# Side-chain substitutions in a nanobody designed against archaeal ribosomal protein eL18

The target is the archaeal large ribosomal subunit protein eL18: MVKRTGPTNVHLRKLIRFLERASNENEARIWRYVAELLSKPTRQKIEVNLGKIDRYTKEGDIIVVPGKVLGVGKLTKRVTIAAWKFSENASLKARRSGANVITIEELVKSNPTGSNIKIII

The starting nanobody, numbered sequentially along its chain, is: QVQLQESGGGLVAAGGSLRLSCAASGNISRIYYMGWYRQAPGKERELVASINSKGTANYADSVKGRFTISRDNAKNTVYLAMASLKPEDTAVYYCAANVRDYLIINERGRIEWDYWGQGTQVTVSS

Here is the predicted structure of the unmutated complex.
Amino acid sequence: MVKRTGPTNVHLRKLIRFLERASNENEARIWRYVAELLSKPTRQKIEVNLGKIDRYTKEGDIIVVPGKVLGVGKLTKRVTIAAWKFSENASLKARRSGANVITIEELVKSNPTGSNIKIII
Amino acid sequence: QVQLQESGGGLVAAGGSLRLSCAASGNISRIYYMGWYRQAPGKERELVASINSKGTANYADSVKGRFTISRDNAKNTVYLAMASLKPEDTAVYYCAANVRDYLIINERGRIEWDYWGQGTQVTVSS
Repeated sequence: MVKRTGPTNVHLRKLIRFLERASNENEARIWRYVAELLSKPTRQKIEVNLGKIDRYTKEGDIIVVPGKVLGVGKLTKRVTIAAWKFSENASLKARRSGANVITIEELVKSNPTGSNIKIII
Repeated sequence: QVQLQESGGGLVAAGGSLRLSCAASGNISRIYYMGWYRQAPGKERELVASINSKGTANYADSVKGRFTISRDNAKNTVYLAMASLKPEDTAVYYCAANVRDYLIINERGRIEWDYWGQGTQVTVSS
């Protein structure tokens, strides 16, 4: 636990701690940065619509949303999307488009150095 | 601290070609992403092309097929080969670089860049 006033959700705190360790072990600053963004207070939490993801990606891109993915817009590219949470509509629409919908932990395990990832805020 | 220096700008007739270069110098451990932007008078700076350390490129629709971005990692230099130039390509061209091995797309939908060059003028006459 980094701070007393950090997130109260036990699963989110575990993810943050995992990311901090992964950053140190792999010398990958991206994971510490993602952990910092996930630690923000609720009113500053990141939410990103599929339309924004589609606009800033191309086929085969690997992206991280350090927050929640929402279902507004269309996703026309087959990308890998890792996020803390997905709305039900976002998850369904992304999978229907052929996107690979995964957790941030799964992404770290498959790409520990975090190279060539886009962080979308 | 990293400094970026653009070169290769100038005046060229429509249909002509130019090759821009941007060399990075200073305290450089590694540059992961490099890119070219342009700004025409009275307009906002816009992305032209970007390239990662493995050579994967991305282009704005307006230049696709006419411009080619490339890089020489040994020289920490990025190039923009511009062909079939049009008067609409007239702008100040800026080089940008990131020392992070990931891209950040901020809340406004823009790529965050660590360093910028001072720009080089490209003028395309009819």

All structures and binding effects described here, however plausible, are computed rather than measured.

## 1. G109→M

The CDR3 substitution G109→M ranks worse than the starting design, which remains the parent. The glycine only grazes the target's helical residues K52 and Y56, and with methionine the complex cannot be modelled reliably. The loop may need glycine's flexibility here, or lack room for a long side chain.

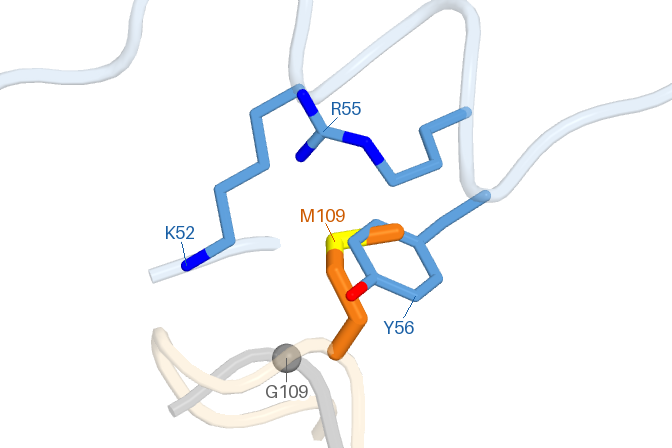
G109→M, laid onto the parent's pose near target K52, R55 and Y56, with the old side chain gray, the new one orange and target residues blue. Only one of the repeated predictions is pictured each time, with dashes for its possible hydrogen bonds; the text counts only contacts that most of the models share.

## 2. V99→D

With V99→D in CDR3, predicted affinity increases greatly. Valine makes only marginal contact with R29, on a target helix, whereas aspartate forms both a salt bridge and a backbone hydrogen bond with it. A carboxylate complements arginine's positive charge as a hydrocarbon cannot, which probably explains the gain. This variant becomes the parent.

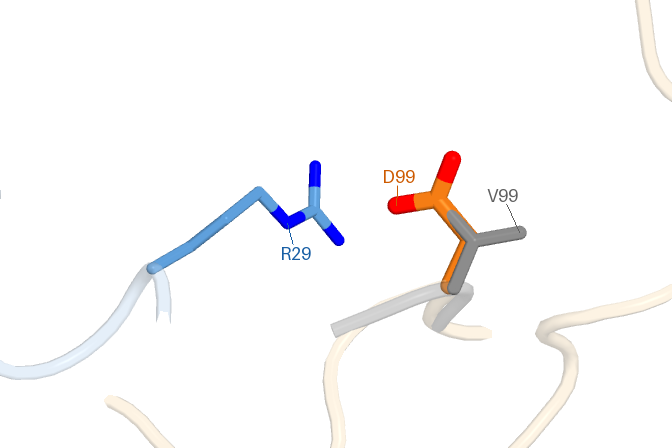
V99→D beside target R29.

## 3. Y102→E and I104→G

Together, the CDR3 substitutions Y102→E and I104→G have a strongly negative predicted effect, and neither is kept. In the parent, Y102 rests against target I30 and I119, and I104 against target Y33 and I119. The variant has no dependable binding mode. Introducing a charge and removing a side chain could each disrupt this hydrophobic patch, but the pair cannot show which matters.

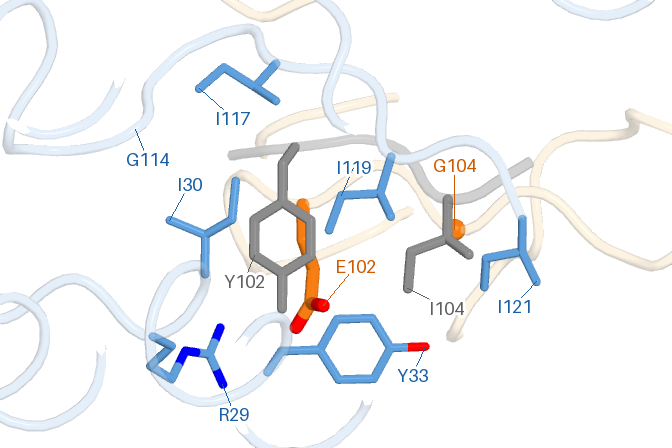
Y102→E and I104→G, laid onto the parent's pose, with target residues including I30, Y33 and I119.

## 4. D101→L and L103→K

Combining D101→L and L103→K, both in CDR3, is predicted to impair binding severely, so the parent stands. The backbone hydrogen bonds survive, from position 101 to target N116 and from position 103 to target I117 and I119. However, leucine lacks aspartate's hydrogen bond to target S115, and lysine loses the contact that L103 makes with target K118, whose charge it may repel. Although the two effects cannot be separated, backbone pairing alone appears insufficient.

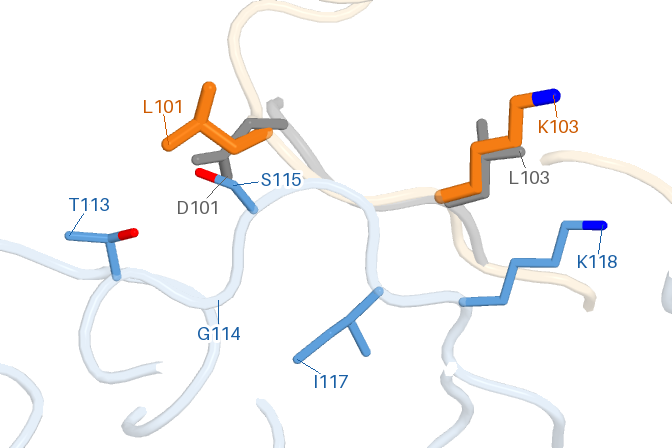
D101→L and L103→K beside target T113, G114, S115, I117 and K118.

## 5. I104→W

The I104→W variant ranks far worse and is discarded. Isoleucine at this CDR3 position lies against target Y33 and I119, while tryptophan leaves the nanobody's placement uncertain. Both residues are hydrophobic, so the likelier difficulty is fitting a broad, rigid indole ring where the target's helix meets its strand.

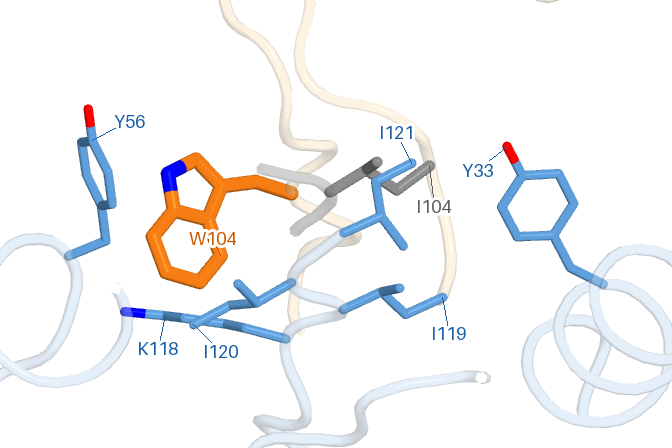
I104→W among target residues including Y33, I119 and I121.

## 6. Y102→R

Predicted affinity decreases sharply with Y102→R, leaving the parent unchanged. The tyrosine covers target I30 and I119, but no trustworthy arrangement emerges with arginine. A flexible, charged side chain is probably a poor partner for these isoleucines, particularly with the target's positive R29 nearby.

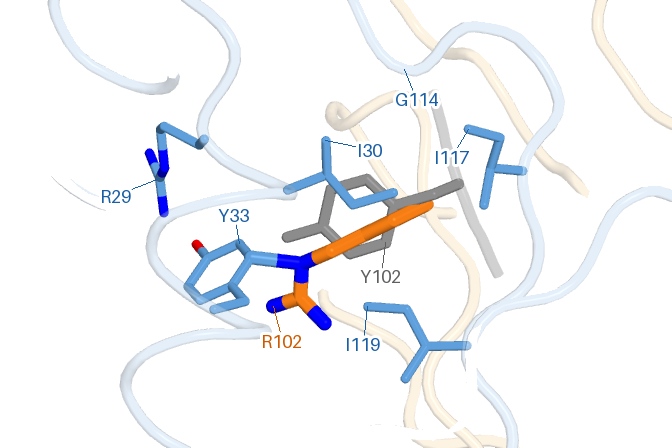
Y102→R near target R29, I30 and I119.

## 7. T56→E

In CDR2, T56→E leaves predicted affinity essentially unchanged and is not adopted. The threonine just brushes K58 in a target loop, and glutamate makes no lasting contact with the target. An opposite charge in the vicinity of a lysine thus does not guarantee a salt bridge.

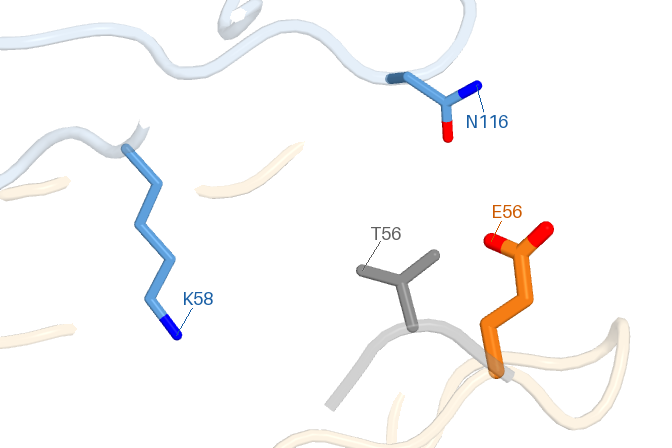
T56→E near target K58 and N116.

## 8. Y102→I

The substitution Y102→I ranks far worse than the parent and is dropped. Tyrosine's contacts with target I30 and I119 give way to an unresolved binding mode. Since isoleucine is itself nonpolar, hydrophobicity seems not to be enough; its short, β-branched side chain may fail to span the surface that the ring covers.

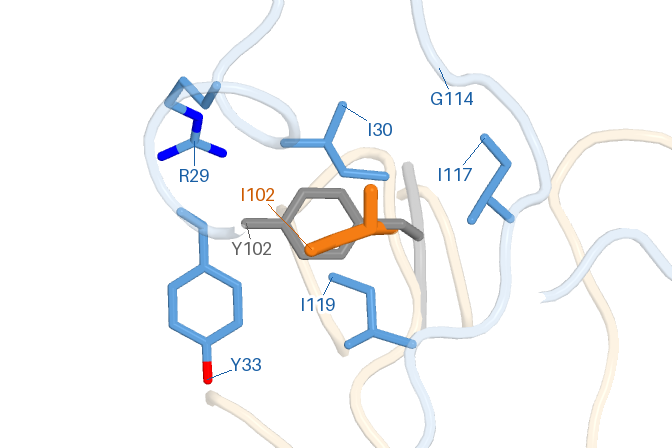
Y102→I, laid onto the parent's pose, near target I30, I117 and I119.

## 9. Y102→L

For Y102→L, the predicted effect is also strongly negative, and tyrosine stays. The model again cannot settle on a complex, so nothing can be seen to replace the contacts with target I30 and I119. Leucine branches farther from the backbone than isoleucine, which argues against β-branching as the sole problem and suggests that tyrosine's reach or flat shape matters.

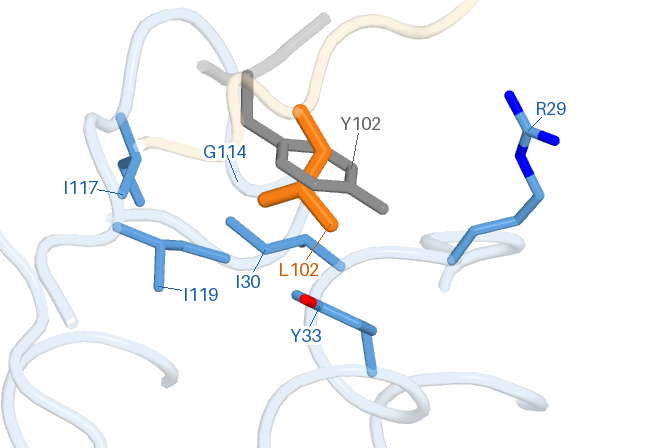
Y102→L, laid onto the parent's pose, near target I30, I117 and I119.

## 10. N106→Q

Lengthening a CDR3 side chain with N106→Q is predicted to impair binding greatly, and the variant is set aside. The parent's N106 makes a backbone hydrogen bond to target K52, whereas glutamine only skims K52 and I121. The neighbouring E107 loses its backbone bond to K52 as well. Binder R108 gains a backbone bond to target Y56, and D101 comes against target S115, but these apparently do not compensate. The extra methylene may shift the loop away from its hold on K52.

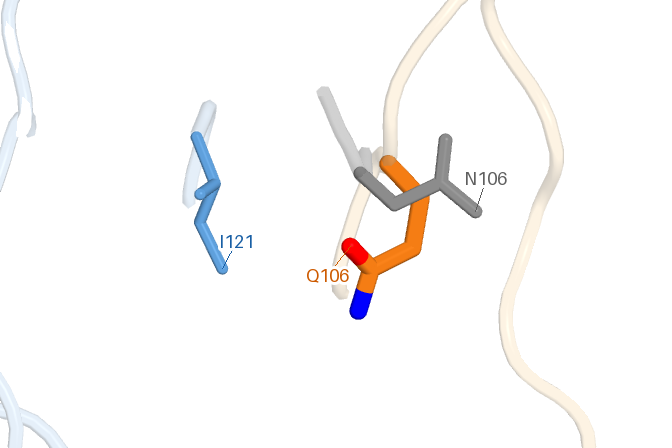
N106→Q beside target I121.

## 11. R100→L

With R100→L in CDR3, predicted affinity decreases markedly, and the parent is retained. Arginine hardly meets target R29, while leucine lies directly against it, but the adjacent D99 loses its salt bridge to that residue. Elsewhere, binder N52 gains a hydrogen bond to target N116, and binder N58 a contact with target K58. The lost salt bridge probably outweighs these additions: improving one residue's contacts can cost a neighbour a more valuable one.

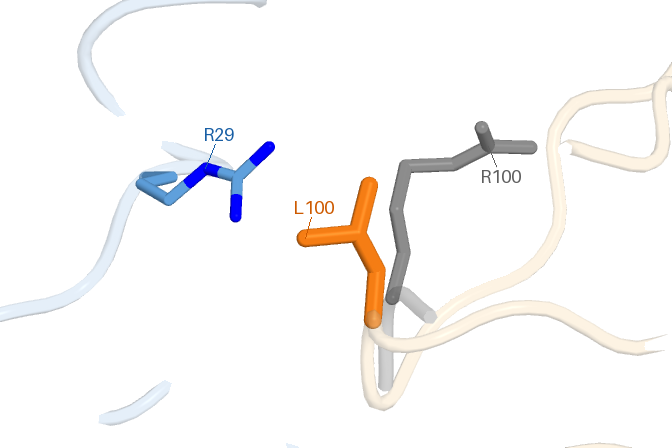
R100→L beside target R29.

## 12. D101→N

The substitution D101→N is predicted to improve binding, and this variant becomes the parent. Like aspartate, asparagine hydrogen-bonds to target S115 and pairs backbone to backbone with N116. It also sits more snugly against S115 and adds a hydrogen bond to the backbone of target T113. An amide can donate hydrogen bonds where a carboxylate only accepts them, which plausibly suits the backbone carbonyls of this target loop.

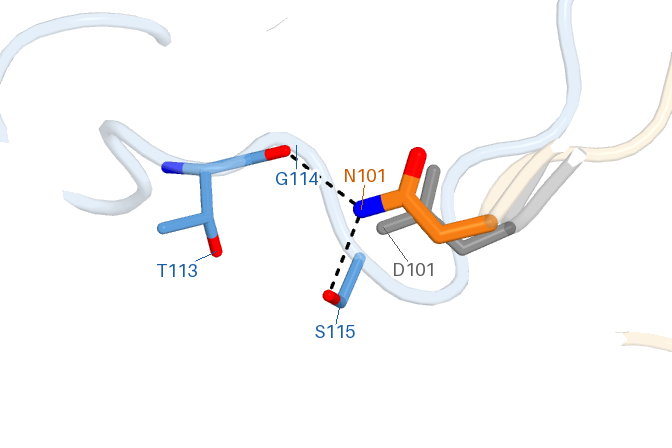
D101→N beside target T113, G114 and S115.

## 13. D99→A and I105→Y

The variant carrying both D99→A and I105→Y in CDR3 ranks far worse and is not pursued. In the parent, D99 forms the salt bridge with target R29, while I105 nestles against target Y56 and I120 and shares backbone hydrogen bonds with I119 and I121. The variant's position on the target is uncertain. Alanine cannot form the salt bridge and tyrosine may crowd the site, but their separate contributions are unknown.

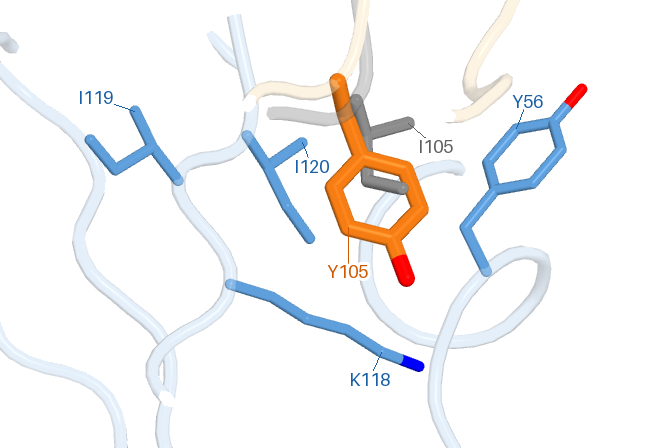
I105→Y, laid onto the parent's pose, near target Y56, K118, I119 and I120.

## 14. Y102→Q

The predicted effect of Y102→Q is negative, though milder than for earlier replacements at this position, and tyrosine is kept. Glutamine retains the contact with target I30, reaches G114 and I117, and hydrogen-bonds to the G114 backbone. It gives up target I119, which binder I104 now touches. Hydrogen bonds from binder Y33 to target N116 and from N101 to the T113 backbone also disappear. The neutral amide seems to find an alternative foothold that only partly replaces the ring.

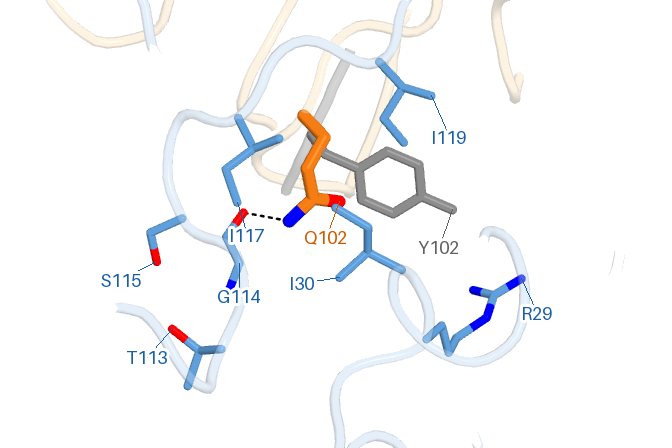
Y102→Q among target residues including I30, G114, I117 and I119.

## 15. Y102→E

On its own, Y102→E greatly decreases predicted affinity and is rejected. Where tyrosine lies against target I30 and I119, glutamate yields no credible complex. It resembles glutamine in shape, but would bring a charge to a nonpolar surface and cannot donate a hydrogen bond to G114, which may explain the steeper decline. This substitution could account for the outcome of variant 3, leaving the effect of I104→G unknown.

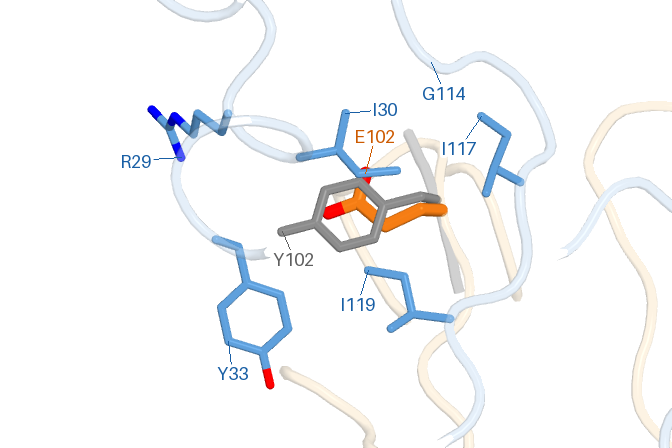
Y102→E near target R29, I30, G114 and I119.

## 16. K54→G and N58→E

The CDR2 pair K54→G and N58→E ranks better, and both substitutions pass into the new parent. Position 54 has no persistent target contact before or after. Binder N58 only grazes target K58, whereas E58 lies against it and forms a salt bridge with target K118, despite approaching the like-charged target D61. In CDR1, Y32 gains a hydrogen bond to target N116. The salt bridge is an attractive explanation, but glycine may also help by relaxing the loop or removing a positive charge, so the credit belongs to the pair.

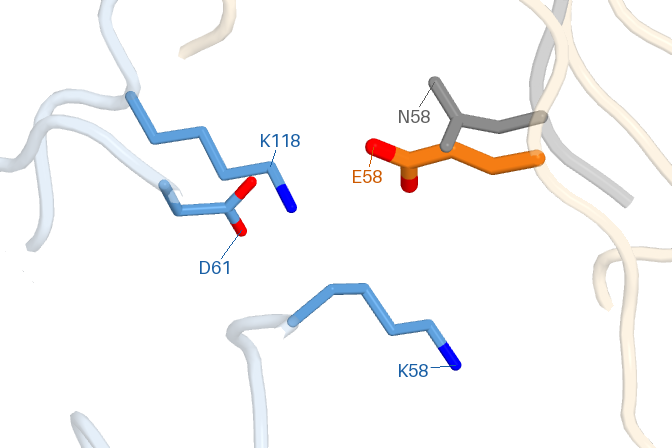
N58→E beside target K58, D61 and K118.

## 17. N101→D

Restoring aspartate with N101→D is predicted to impair binding substantially, so asparagine remains. The backbone pairing with target N116 persists, but the hydrogen bonds to T113 and S115 and the close fit against S115 are lost. Binder Y32 also loses its bond to N116. This agrees with variant 12 and strengthens the inference that the target loop prefers a neutral hydrogen-bond donor here.

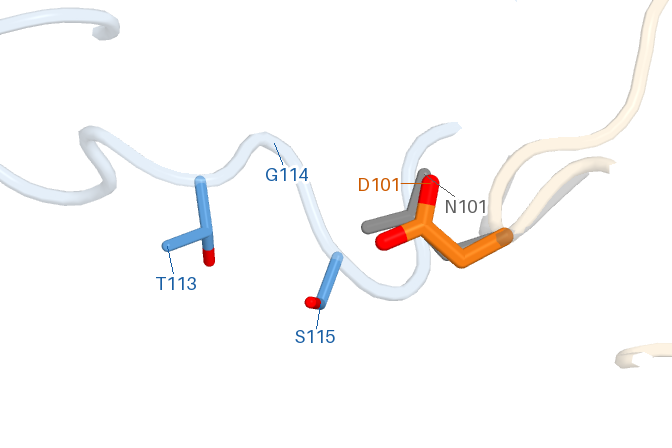
N101→D beside target T113, G114 and S115.

## 18. Y33→R and R108→I

Pairing Y33→R in the binder's CDR1 with R108→I in CDR3 has a strongly negative predicted effect, and neither is carried forward. Binder Y33 hydrogen-bonds to target N116, while arginine finds no stable partner. Position 108 stays peripheral, brushing target Y56 before and both K52 and Y56 after. Binder Y32 and N52 also lose their bonds to N116, although E58 gains a salt bridge with target K58 and moves clear of D61. The collapse of the network around N116 is the likely cost, but it cannot be assigned to either substitution alone.

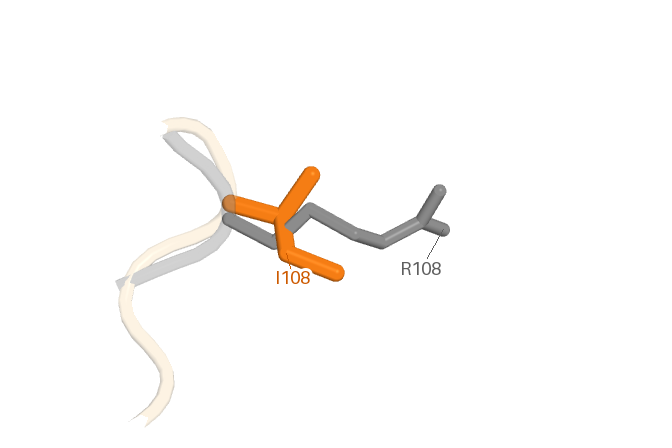
R108→I, with no target residue close enough to be drawn.

## The final design and the target's preferences

The best design is variant 16, which carries K54→G, N58→E, V99→D and D101→N. It ranks far better than the starting nanobody, and its interface is predicted with confidence.

Its sequence is: QVQLQESGGGLVAAGGSLRLSCAASGNISRIYYMGWYRQAPGKERELVASINSGGTAEYADSVKGRFTISRDNAKNTVYLAMASLKPEDTAVYYCAANDRNYLIINERGRIEWDYWGQGTQVTVSS

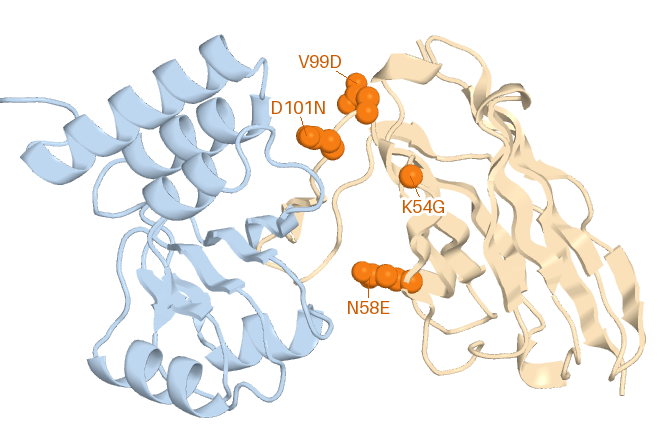
The final complex, with the target pale blue, the binder pale orange and side chains that differ from the start shown as orange spheres.

The predictions favor a CDR3 that runs along the target's C-terminal strand, with binder N101, L103 and I105 pairing through their backbones with target N116, I117, I119 and I121. Nonpolar surfaces support this pairing: binder Y102 covers target I30, I117 and I119, L103 meets K118, I104 meets Y33, and I105 meets Y56 and I120. Tyrosine outranks every alternative tried at position 102, and isoleucine outranks tryptophan at 104. The evidence for L103 and I105 is less direct, since each changes only alongside another residue.

Around this core, the predictions favor precisely placed polar groups: aspartate at binder position 99 for target R29, asparagine at 101 for the T113–S115 loop, and glutamate at 58 for K118, the last tested only together with G54. Binder Y32, Y33 and N52 supply hydrogen bonds to target N116, while the backbones of N106 and E107 hold target K52. The modelled interface disfavors charged or aliphatic residues at 102, a carboxylate at 101, and added bulk at 104, 106 or 109. It also disfavors new contacts, such as that of leucine at 100, that come at the expense of the salt bridge to R29.